Designing a minibinder for a Faecalibacterium AraC family regulator

The starting design is a 91-residue helical minibinder that lays its first and third helices against an AraC family transcriptional regulator from an unclassified Faecalibacterium. All structures and binding effects described here come from computation, with no experimental measurements behind them.

Target sequence: MNQISDLPNPLKILFQEYNQGQIESVGFRSFTLHAGESNSYRTLKSALIVPVSGRAIFSFEHEPFIAKRGLFLHGCPNKTLTISAMGEQDFRYINMYYENDRPLLFSHKLKNPEQTFSILEQILKLHPDADIRSQYQQEKLTEEFFAQIFADFQPEET

Starting binder sequence: NKDRIKQQLEDLKELIRDQLEMIQSAMKKMKNLSEKQKKGFIKAKKAVEKLLEKVEDSDDDADEDDVEEYQKEFQEFLRELMALIQAAKKN

Modelled complex:
Amino acid sequence: MNQISDLPNPLKILFQEYNQGQIESVGFRSFTLHAGESNSYRTLKSALIVPVSGRAIFSFEHEPFIAKRGLFLHGCPNKTLTISAMGEQDFRYINMYYENDRPLLFSHKLKNPEQTFSILEQILKLHPDADIRSQYQQEKLTEEFFAQIFADFQPEET
Amino acid sequence: NKDRIKQQLEDLKELIRDQLEMIQSAMKKMKNLSEKQKKGFIKAKKAVEKLLEKVEDSDDDADEDDVEEYQKEFQEFLRELMALIQAAKKN
């Protein structure tokens, strides 16, 4: 576990909110921050943040998190976020945004990183505003994405 | 429980080793660092090297309190590193 938090397991809290229908995606976006660059802004929405390549530090005011391939982060609204790309590679990541008033900040390992990336790339290729079939496909892929985020709470098959 | 602790320590060691590489890259890429700023980065690098050594030395004997302590030390290092990076970018 690379989770750094004083709260009870925040992924379990998020999973409970998801099961109660409290987490609905309002969009997916891909970003690139060039190697050695920093960006700073005020967050407006909660996000599941999935690094794809490169390395960065995400600092939500005074709470830093390492972002690299194989992890995901949860960010919350109303924080000053500073992102610093580290190392020699450009930092690429994909965010899913949603509305949520709870201030959850944490990072966690992805159980199946390659499958998670494949799902997210398919979502990013869809144009849900173009027709109802694309909208339905995005909803299905979004459910698959959440299954990857919450994989730790599924029974292990043997 | 012992296997979970060992995995947490391995994950933390990986993060520490990654950050040692990142400190070197940051120092190389940042222009016009003052001597005070250079000493700050060197001090941070030495602090996290000591943490890595501490984690490695306790690998078989660590308990959950040890893991929590190491994670808190790593979090403080990251706060210091971010402060150094942001100060250097204002040069």
């Amino acid at each position: 576990m690379n989770q750094i938090s004083d709260l009870p397991n925040p992924l379990k809290i998020l999973f409970q909110e998801y099961n109660q229908g409290q987490i609905e995606s309002v969009g997916f976006r891909s970003f690139t921050l060039h190697a050695g660059e920093s960006n700073s802004y005020r967050t407006l929405k909660s996000a599941l943040i999935v690094p794809v390549s490169g390395r960065a530090i995400f600092s939500f005011e005074h709470e830093p998190f390492i972002a690299k391939r194989g992890l995901f982060l949860h960010g919350c609204p109303n924080k000053t976020l500073t992102i610093s790309a580290m190392g020699e590679q450009d930092f690429r990541y994909i965010n899913m945004y949603y509305e949520n008033d709870r201030p959850l900040l944490f990072s966690h390992k992805l159980k199946n990183p390659e499958q998670t990336f494949s799902i997210l790339e398919q979502i990013l290729k869809l144009h849900p505003d173009a027709d109802i079939r694309s909208q339905y496909q995005q909803e299905k892929l979004t459910e698959e994405f959440f299954a990857q985020i919450f994989a730790d709470f599924q029974p292990e098959e043997t | 429980n012992k296997d979970r602790i060992k995995q947490q320590l391995e994950d933390l060691k990986e993060l520490i080793r990654d950050q040692l590489e990142m400190i070197q890259s940051a120092m190389k890429k940042m222009k016009n660092l003052s001597e005070k700023q250079k000493k700050g980065f060197i001090k941070a690098k030495k602090a996290v090297e000591k943490l890595l050594e501490k984690v490695e030395d306790s690998d078989d004997d660590a308990d959950e309190d040890d893991v929590e302590e190491y994670q808190k030390e790593f979090q403080e290092f990251l706060r210091e590193l971010m402060a150094l990076i942001q100060a250097a970018k204002k040069n």

The middle of the interface is hydrophobic and lies mostly on the target's strands. The binder's Leu15, Phe74 and Leu78 gather around target Ile66, its Leu81 and Met82 rest on target Ile57, and its Met22 and Ile85 meet target Met86. Polar contacts surround this patch. On helix 1, Asp11, Glu14 and Asp18 form salt bridges with the target's Lys109, Lys68 and Arg55, while Lys29 reaches the target loop carrying Gly87 and Glu88. On helix 3, Gln75, Arg79, Gln86 and Lys89 donate or accept hydrogen bonds. Each round mutates the binder and is compared with the baseline, meaning the best design so far.

1. L81Y is predicted to impair binding. Leu81, on helix 3, lies against target Ile57, and tyrosine keeps that contact while also reaching target Met86. On helix 1, however, Leu15 leaves target Ile66, Asp18 loses its salt bridge to target Arg55, and Asp11 no longer rests against target Lys109, although Glu14 picks up a salt bridge to that lysine. The larger ring may be shifting how helix 1 sits. Leu81 stays.

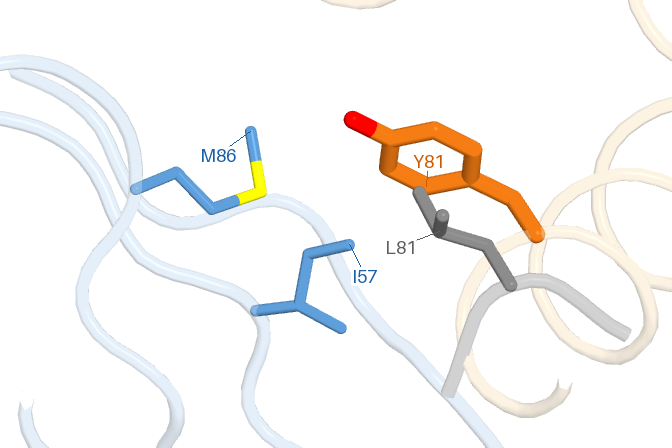
L81Y beside target Ile57 and Met86, with the old side chain in gray, the new one in orange and target residues in blue. Each close-up shows one of several predicted models, with close polar atoms joined by dashes; the text counts only contacts that most of the models share.

2. Q8F and K29Y together give a large predicted loss. In the baseline these helix 1 residues sit at opposite ends of the interface: Gln8 touches target Met1, and Lys29 lies along target Glu88 and hydrogen bonds to the backbone of Gly87. The variant cannot be placed reliably on the target, so there are no new contacts to interpret. Bulky aromatics may suit these edges poorly, but either mutation could be responsible, and both are dropped.

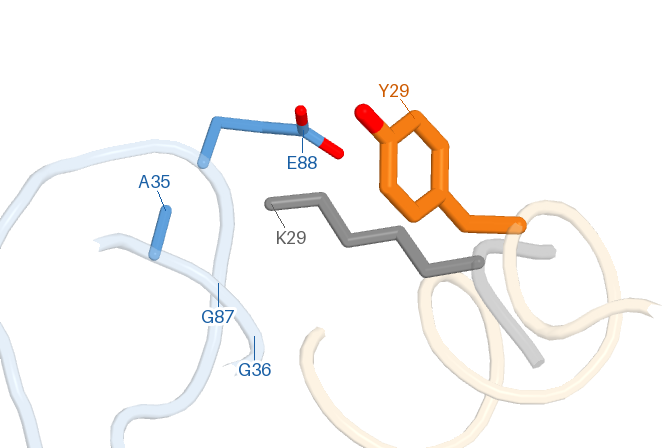
K29Y near target Gly87 and Glu88, with the variant laid onto the earlier design's pose.

3. With K72L and Q75M, both on helix 3, predicted binding is sharply reduced. Lys72 has no consistent contact with the target, whereas Gln75 rests on target Pro64 and hydrogen bonds to its backbone. The variant has no dependable binding position. Methionine cannot replace the amide's hydrogen bonding, which is a plausible cause, though a contribution from Leu72 cannot be excluded. The baseline stands.

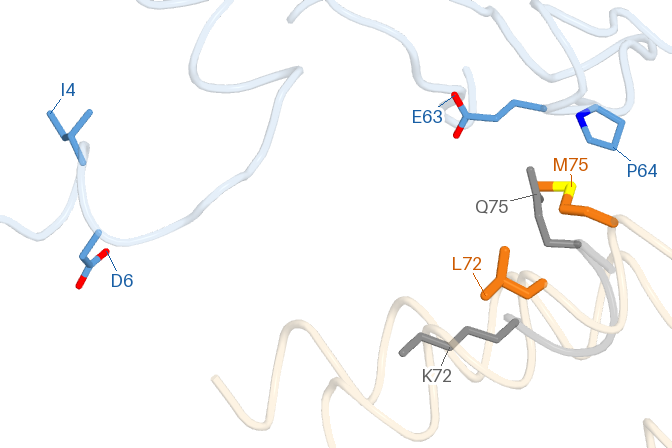
Q75M and K72L with target Ile4, Asp6, Glu63 and Pro64.

4. L81I brings a predicted loss. Isoleucine only grazes target Ile57, where leucine sits against it. The two side chains are the same size, but isoleucine branches next to the backbone and is less at home in a helix. Taken with round 1, this suggests that the position is sensitive to shape and that hydrophobicity alone is not enough. Leucine is retained.

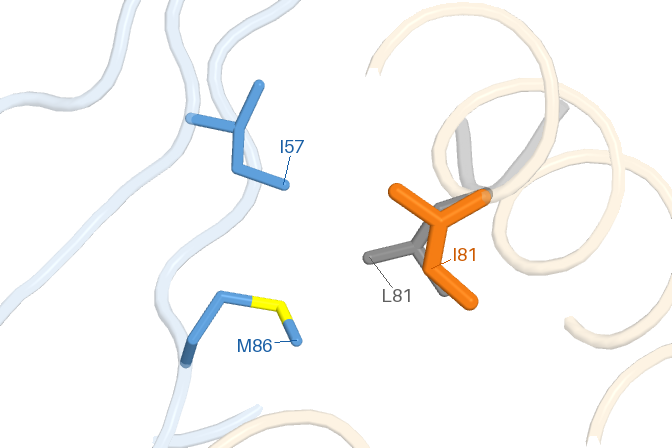
L81I beside target Ile57 and Met86.

5. F77H is predicted to improve binding. Neither the old nor the new ring at this helix 3 position makes lasting contact with the target, so the effect appears indirect. Elsewhere, Glu21 gains a salt bridge to target Arg55, and Met22 settles against target Ile57 and Ile66. In exchange, Asp11 stops resting on target Lys109, Gln19 leaves target Ile66, and Arg79 loses its hydrogen bond to the backbone of target His62. The smaller, more polar ring may let the helices seat a little differently, though the contacts do not show how. F77H joins the baseline.

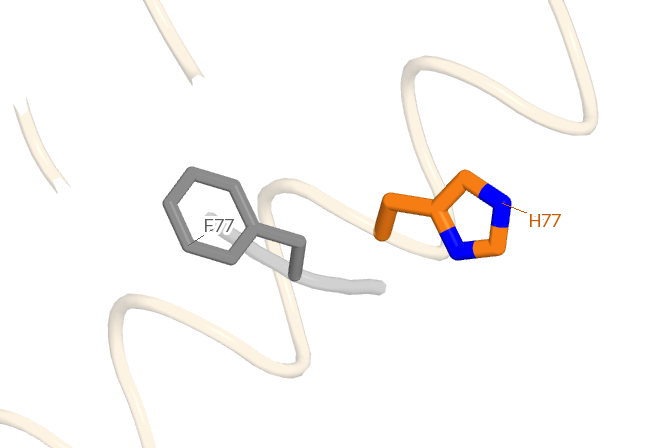
F77H, with no target residue close enough to be drawn.

6. Pairing Q75E with L78W produces a large predicted loss. In the current baseline, Gln75 hydrogen bonds to target Glu63 as well as the Pro64 backbone, and Leu78 nestles against target Pro64, Phe65 and Ile66. No trustworthy arrangement emerges for the variant. Both mutations are chemically suspect: glutamate gives up a hydrogen bond donor and puts a negative charge beside Glu63, while tryptophan needs much more room than leucine. Their effects cannot be separated, and neither is kept.

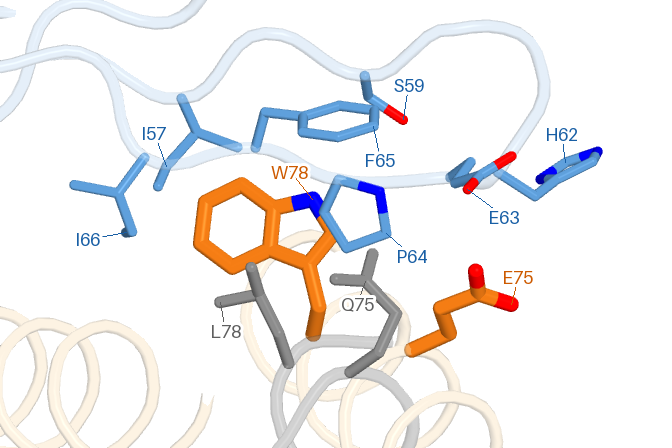
L78W and Q75E with target residues including Glu63, Pro64, Phe65 and Ile66.

7. Predicted binding is improved by S25D and K29H, one turn apart on helix 1. Ser25 has no regular partner, but aspartate reaches target Gly87. Lys29, which in this baseline forms a salt bridge with target Glu88, gives way to a histidine that lies against the same glutamate and hydrogen bonds to it. The pair may fit this loop more closely, enough to make up for the lost salt bridge. Neither mutation can take the credit alone, and both are carried forward.

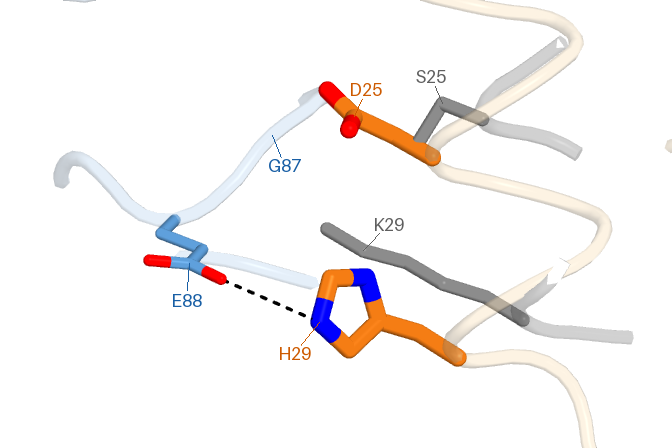
K29H and S25D beside target Gly87 and Glu88.

8. D18S leaves predicted binding essentially unchanged. Asp18, on helix 1, forms salt bridges with target Arg55 and Lys68. Serine gives up both, but hydrogen bonds to Lys68 and touches it and target Ile66. Exposed salt bridges often contribute little because water competes for the charges, and the neighboring Glu14 and Glu21 can also pair with these basic residues. With no clear advantage to serine, the baseline keeps Asp18.

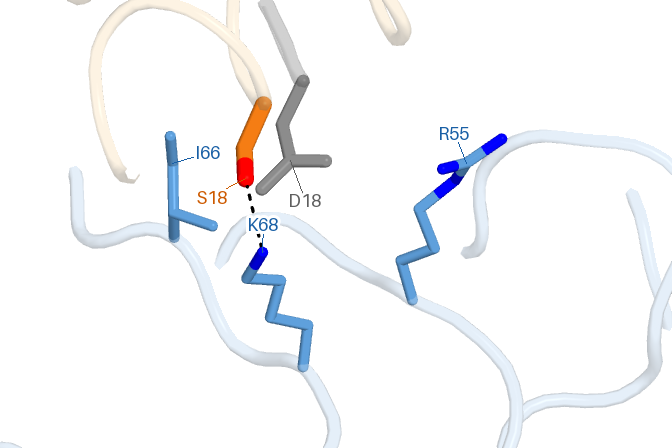
D18S with target Arg55, Ile66 and Lys68.

9. For F74N, predicted binding is reduced. The Phe74 ring on helix 3 covers target Ile66, while the shorter, polar asparagine makes no sustained contact with the target. Asp11 gains a contact with target Met1, but this apparently does not make up for the missing hydrophobic cover. Because the mutation is made alone, it is good evidence that the ring is useful here. Phe74 remains.

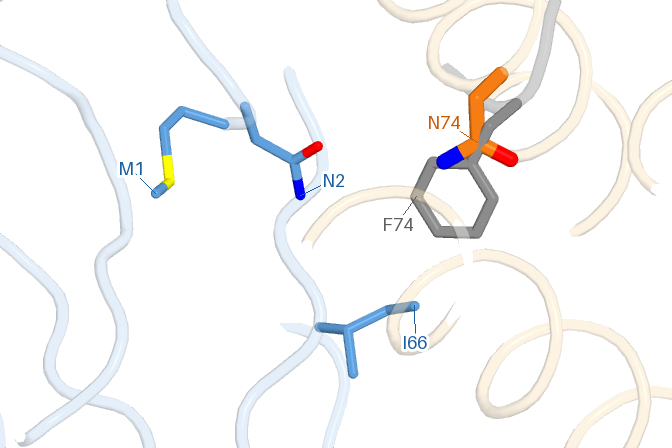
F74N with target Met1, Asn2 and Ile66.

10. The combination of L12H and K89P is predicted to impair binding. Position 12, on helix 1, stays clear of the target with either side chain. Lys89, near the end of helix 3, hydrogen bonds to target Ser38, and proline loses that contact. Proline also tends to disrupt a helix, and histidine could disturb the binder's own packing, so the lost bond is only one possible cause. Both mutations are set aside.

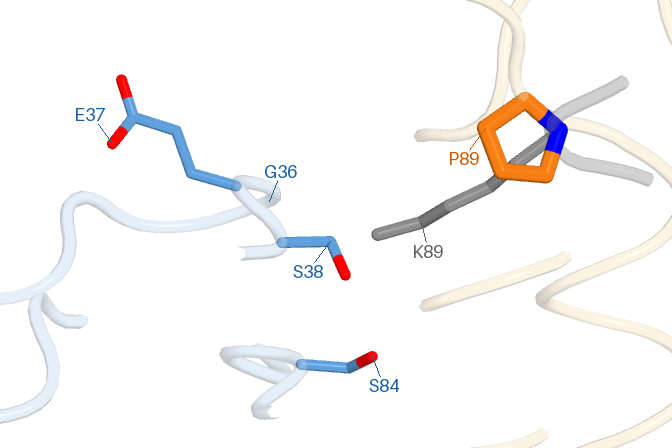
K89P near target Gly36, Glu37, Ser38 and Ser84.

11. L78Y on its own causes a large predicted loss. Leu78 fits against target Pro64, Phe65 and Ile66 in the middle of the interface, and with tyrosine there the binder's placement becomes uncertain. The likely reading is that this site suits leucine's compact shape and cannot take a large, rigid ring. That also makes tryptophan a credible culprit in round 6, without clearing Q75E. Leu78 is kept.

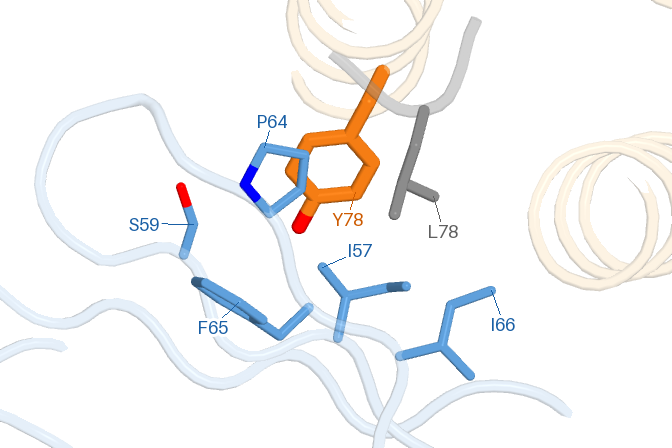
L78Y with target Ile57, Ser59, Pro64, Phe65 and Ile66.

12. M22L with M82F yields a predicted gain. On helix 1, Leu22 keeps methionine's contacts with target Ile57, Ile66 and Met86 and lets go of Arg55. On helix 3, Met82 touches only target Ile57 in the baseline, whereas phenylalanine spreads across Ile57, Ser59, Pro64 and Thr82. Around them, Gln86 regains a hydrogen bond to target Ser84, Glu14 forms a salt bridge with target Lys109, and Asp18 meets target Ile66 as Leu15 moves off it. The ring's broader coverage is an attractive explanation, but leucine may also help by being less flexible than methionine. Both enter the baseline.

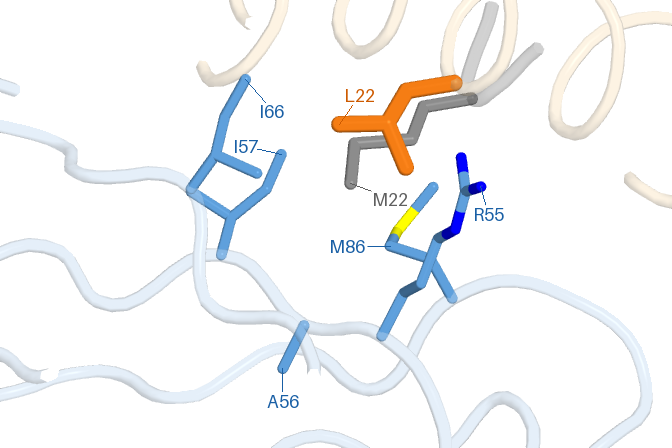
M22L with target Arg55, Ile57, Ile66 and Met86.

13. When R4I and F82L are made together, predicted binding is reduced. Position 4, at the start of helix 1, does not engage the target before or after. Leu82 holds on to target Pro64 but loses Ile57, Ser59 and Thr82, and the hydrogen bond from Gln86 to target Ser84 disappears. This supports the idea that position 82 benefits from a broad side chain, although R4I could be acting indirectly. The baseline does not change.

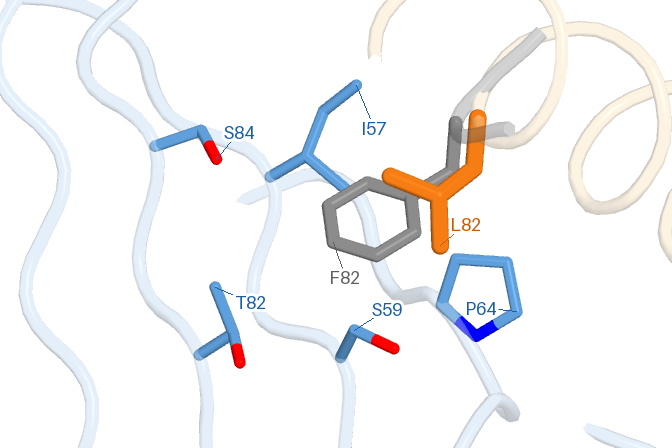
F82L with target Ile57, Ser59, Pro64, Thr82 and Ser84.

14. D18A makes no appreciable difference to predicted binding. Alanine still touches target Ile66 and Lys68, but cannot form aspartate's salt bridge to the lysine. Glu14 also loses its bridge to Lys68, and Lys89 its hydrogen bond to the backbone of target Gly36. Meanwhile Lys28 pairs with target Glu88, Leu22 touches target Arg55, and His29 touches target Gly87. These exchanges seem to cancel and, as in round 8, the charge at position 18 looks dispensable. Asp18 stays in place.

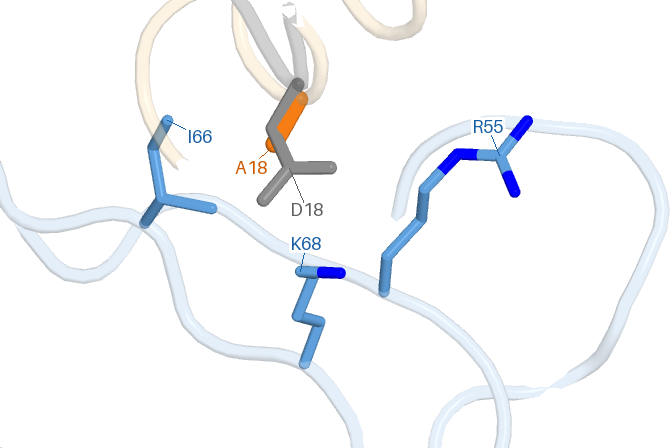
D18A with target Arg55, Ile66 and Lys68.

15. F74V and L78M are predicted to impair binding substantially. Phe74 spans target Met1 and Ile66 in this baseline, while valine reaches neither and only brushes Asn2. Met78 keeps target Pro64 and Ile66 but trades Phe65 for Ile57, and Asp18 also comes off Ile66. Uncovering Ile66 at position 74 probably contributes, in line with round 9, but methionine's share of the loss is unknown. Neither mutation is adopted.

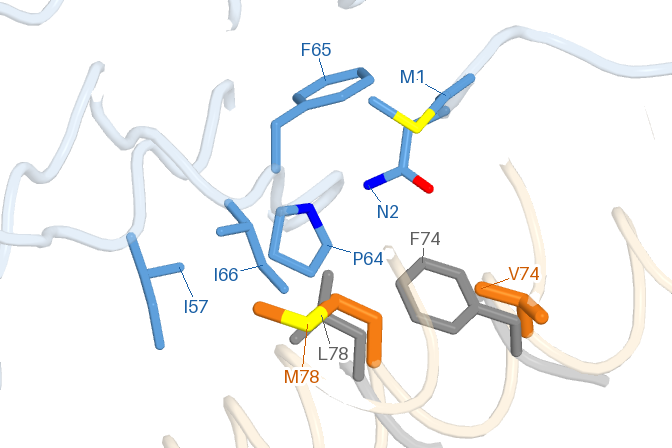
L78M and F74V with target Met1, Asn2, Ile57, Pro64, Phe65 and Ile66.

The best design overall is the one from round 12, carrying M22L, S25D, K29H, F77H and M82F. It shows a large predicted gain over the start, and its interface is modelled with confidence.

Final binder sequence: NKDRIKQQLEDLKELIRDQLELIQDAMKHMKNLSEKQKKGFIKAKKAVEKLLEKVEDSDDDADEDDVEEYQKEFQEHLRELFALIQAAKKN

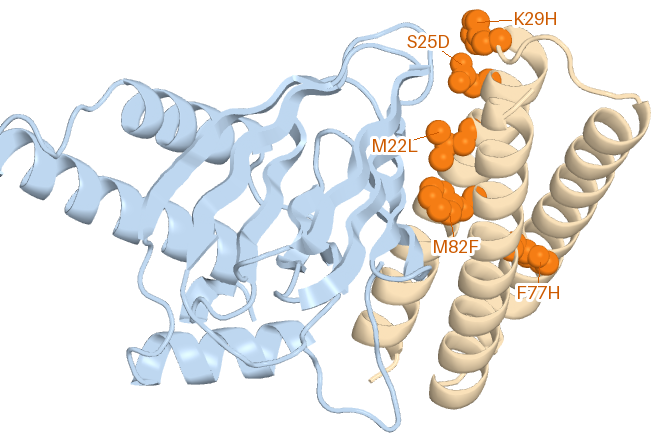
The final complex, with the target in pale blue, the binder in pale orange and side chains that differ from the start as orange spheres.

The predictions favor a binder that closely covers the target's hydrophobic patch of Ile57, Pro64, Ile66 and Met86. The clearest preferences are for leucine at binder position 78, against target Pro64, Phe65 and Ile66, and phenylalanine at 74, over target Ile66. Phe82, stretching from target Ile57 to Thr82, and Leu22, between target Ile57, Ile66 and Met86, are favored as a pair, with Ile85 adding cover on target Met86. Leucine is also preferred at 81, even though it is not a steady contact in the final model, and histidine at 77 appears to help from outside the interface.

At the rim, the predictions favor polar partners: Gln75 for target Glu63 and the Pro64 backbone, Asp25 and His29 for the target's Gly87 and Glu88 loop, and Lys89 for target Ser38. These preferences are less certain because they rest on paired mutations. Asp11, Glu14 and Glu21 complement the target's Lys109, Lys68 and Arg55, while position 18 does about as well with serine or alanine as with aspartate.

The things to avoid, by these predictions, are a large aromatic at 78, a small side chain at 74, and tyrosine or isoleucine at 81. The paired mutations also argue for caution about replacing the amide at 75, shrinking the ring at 82, putting proline at 89, or placing aromatics at both 8 and 29.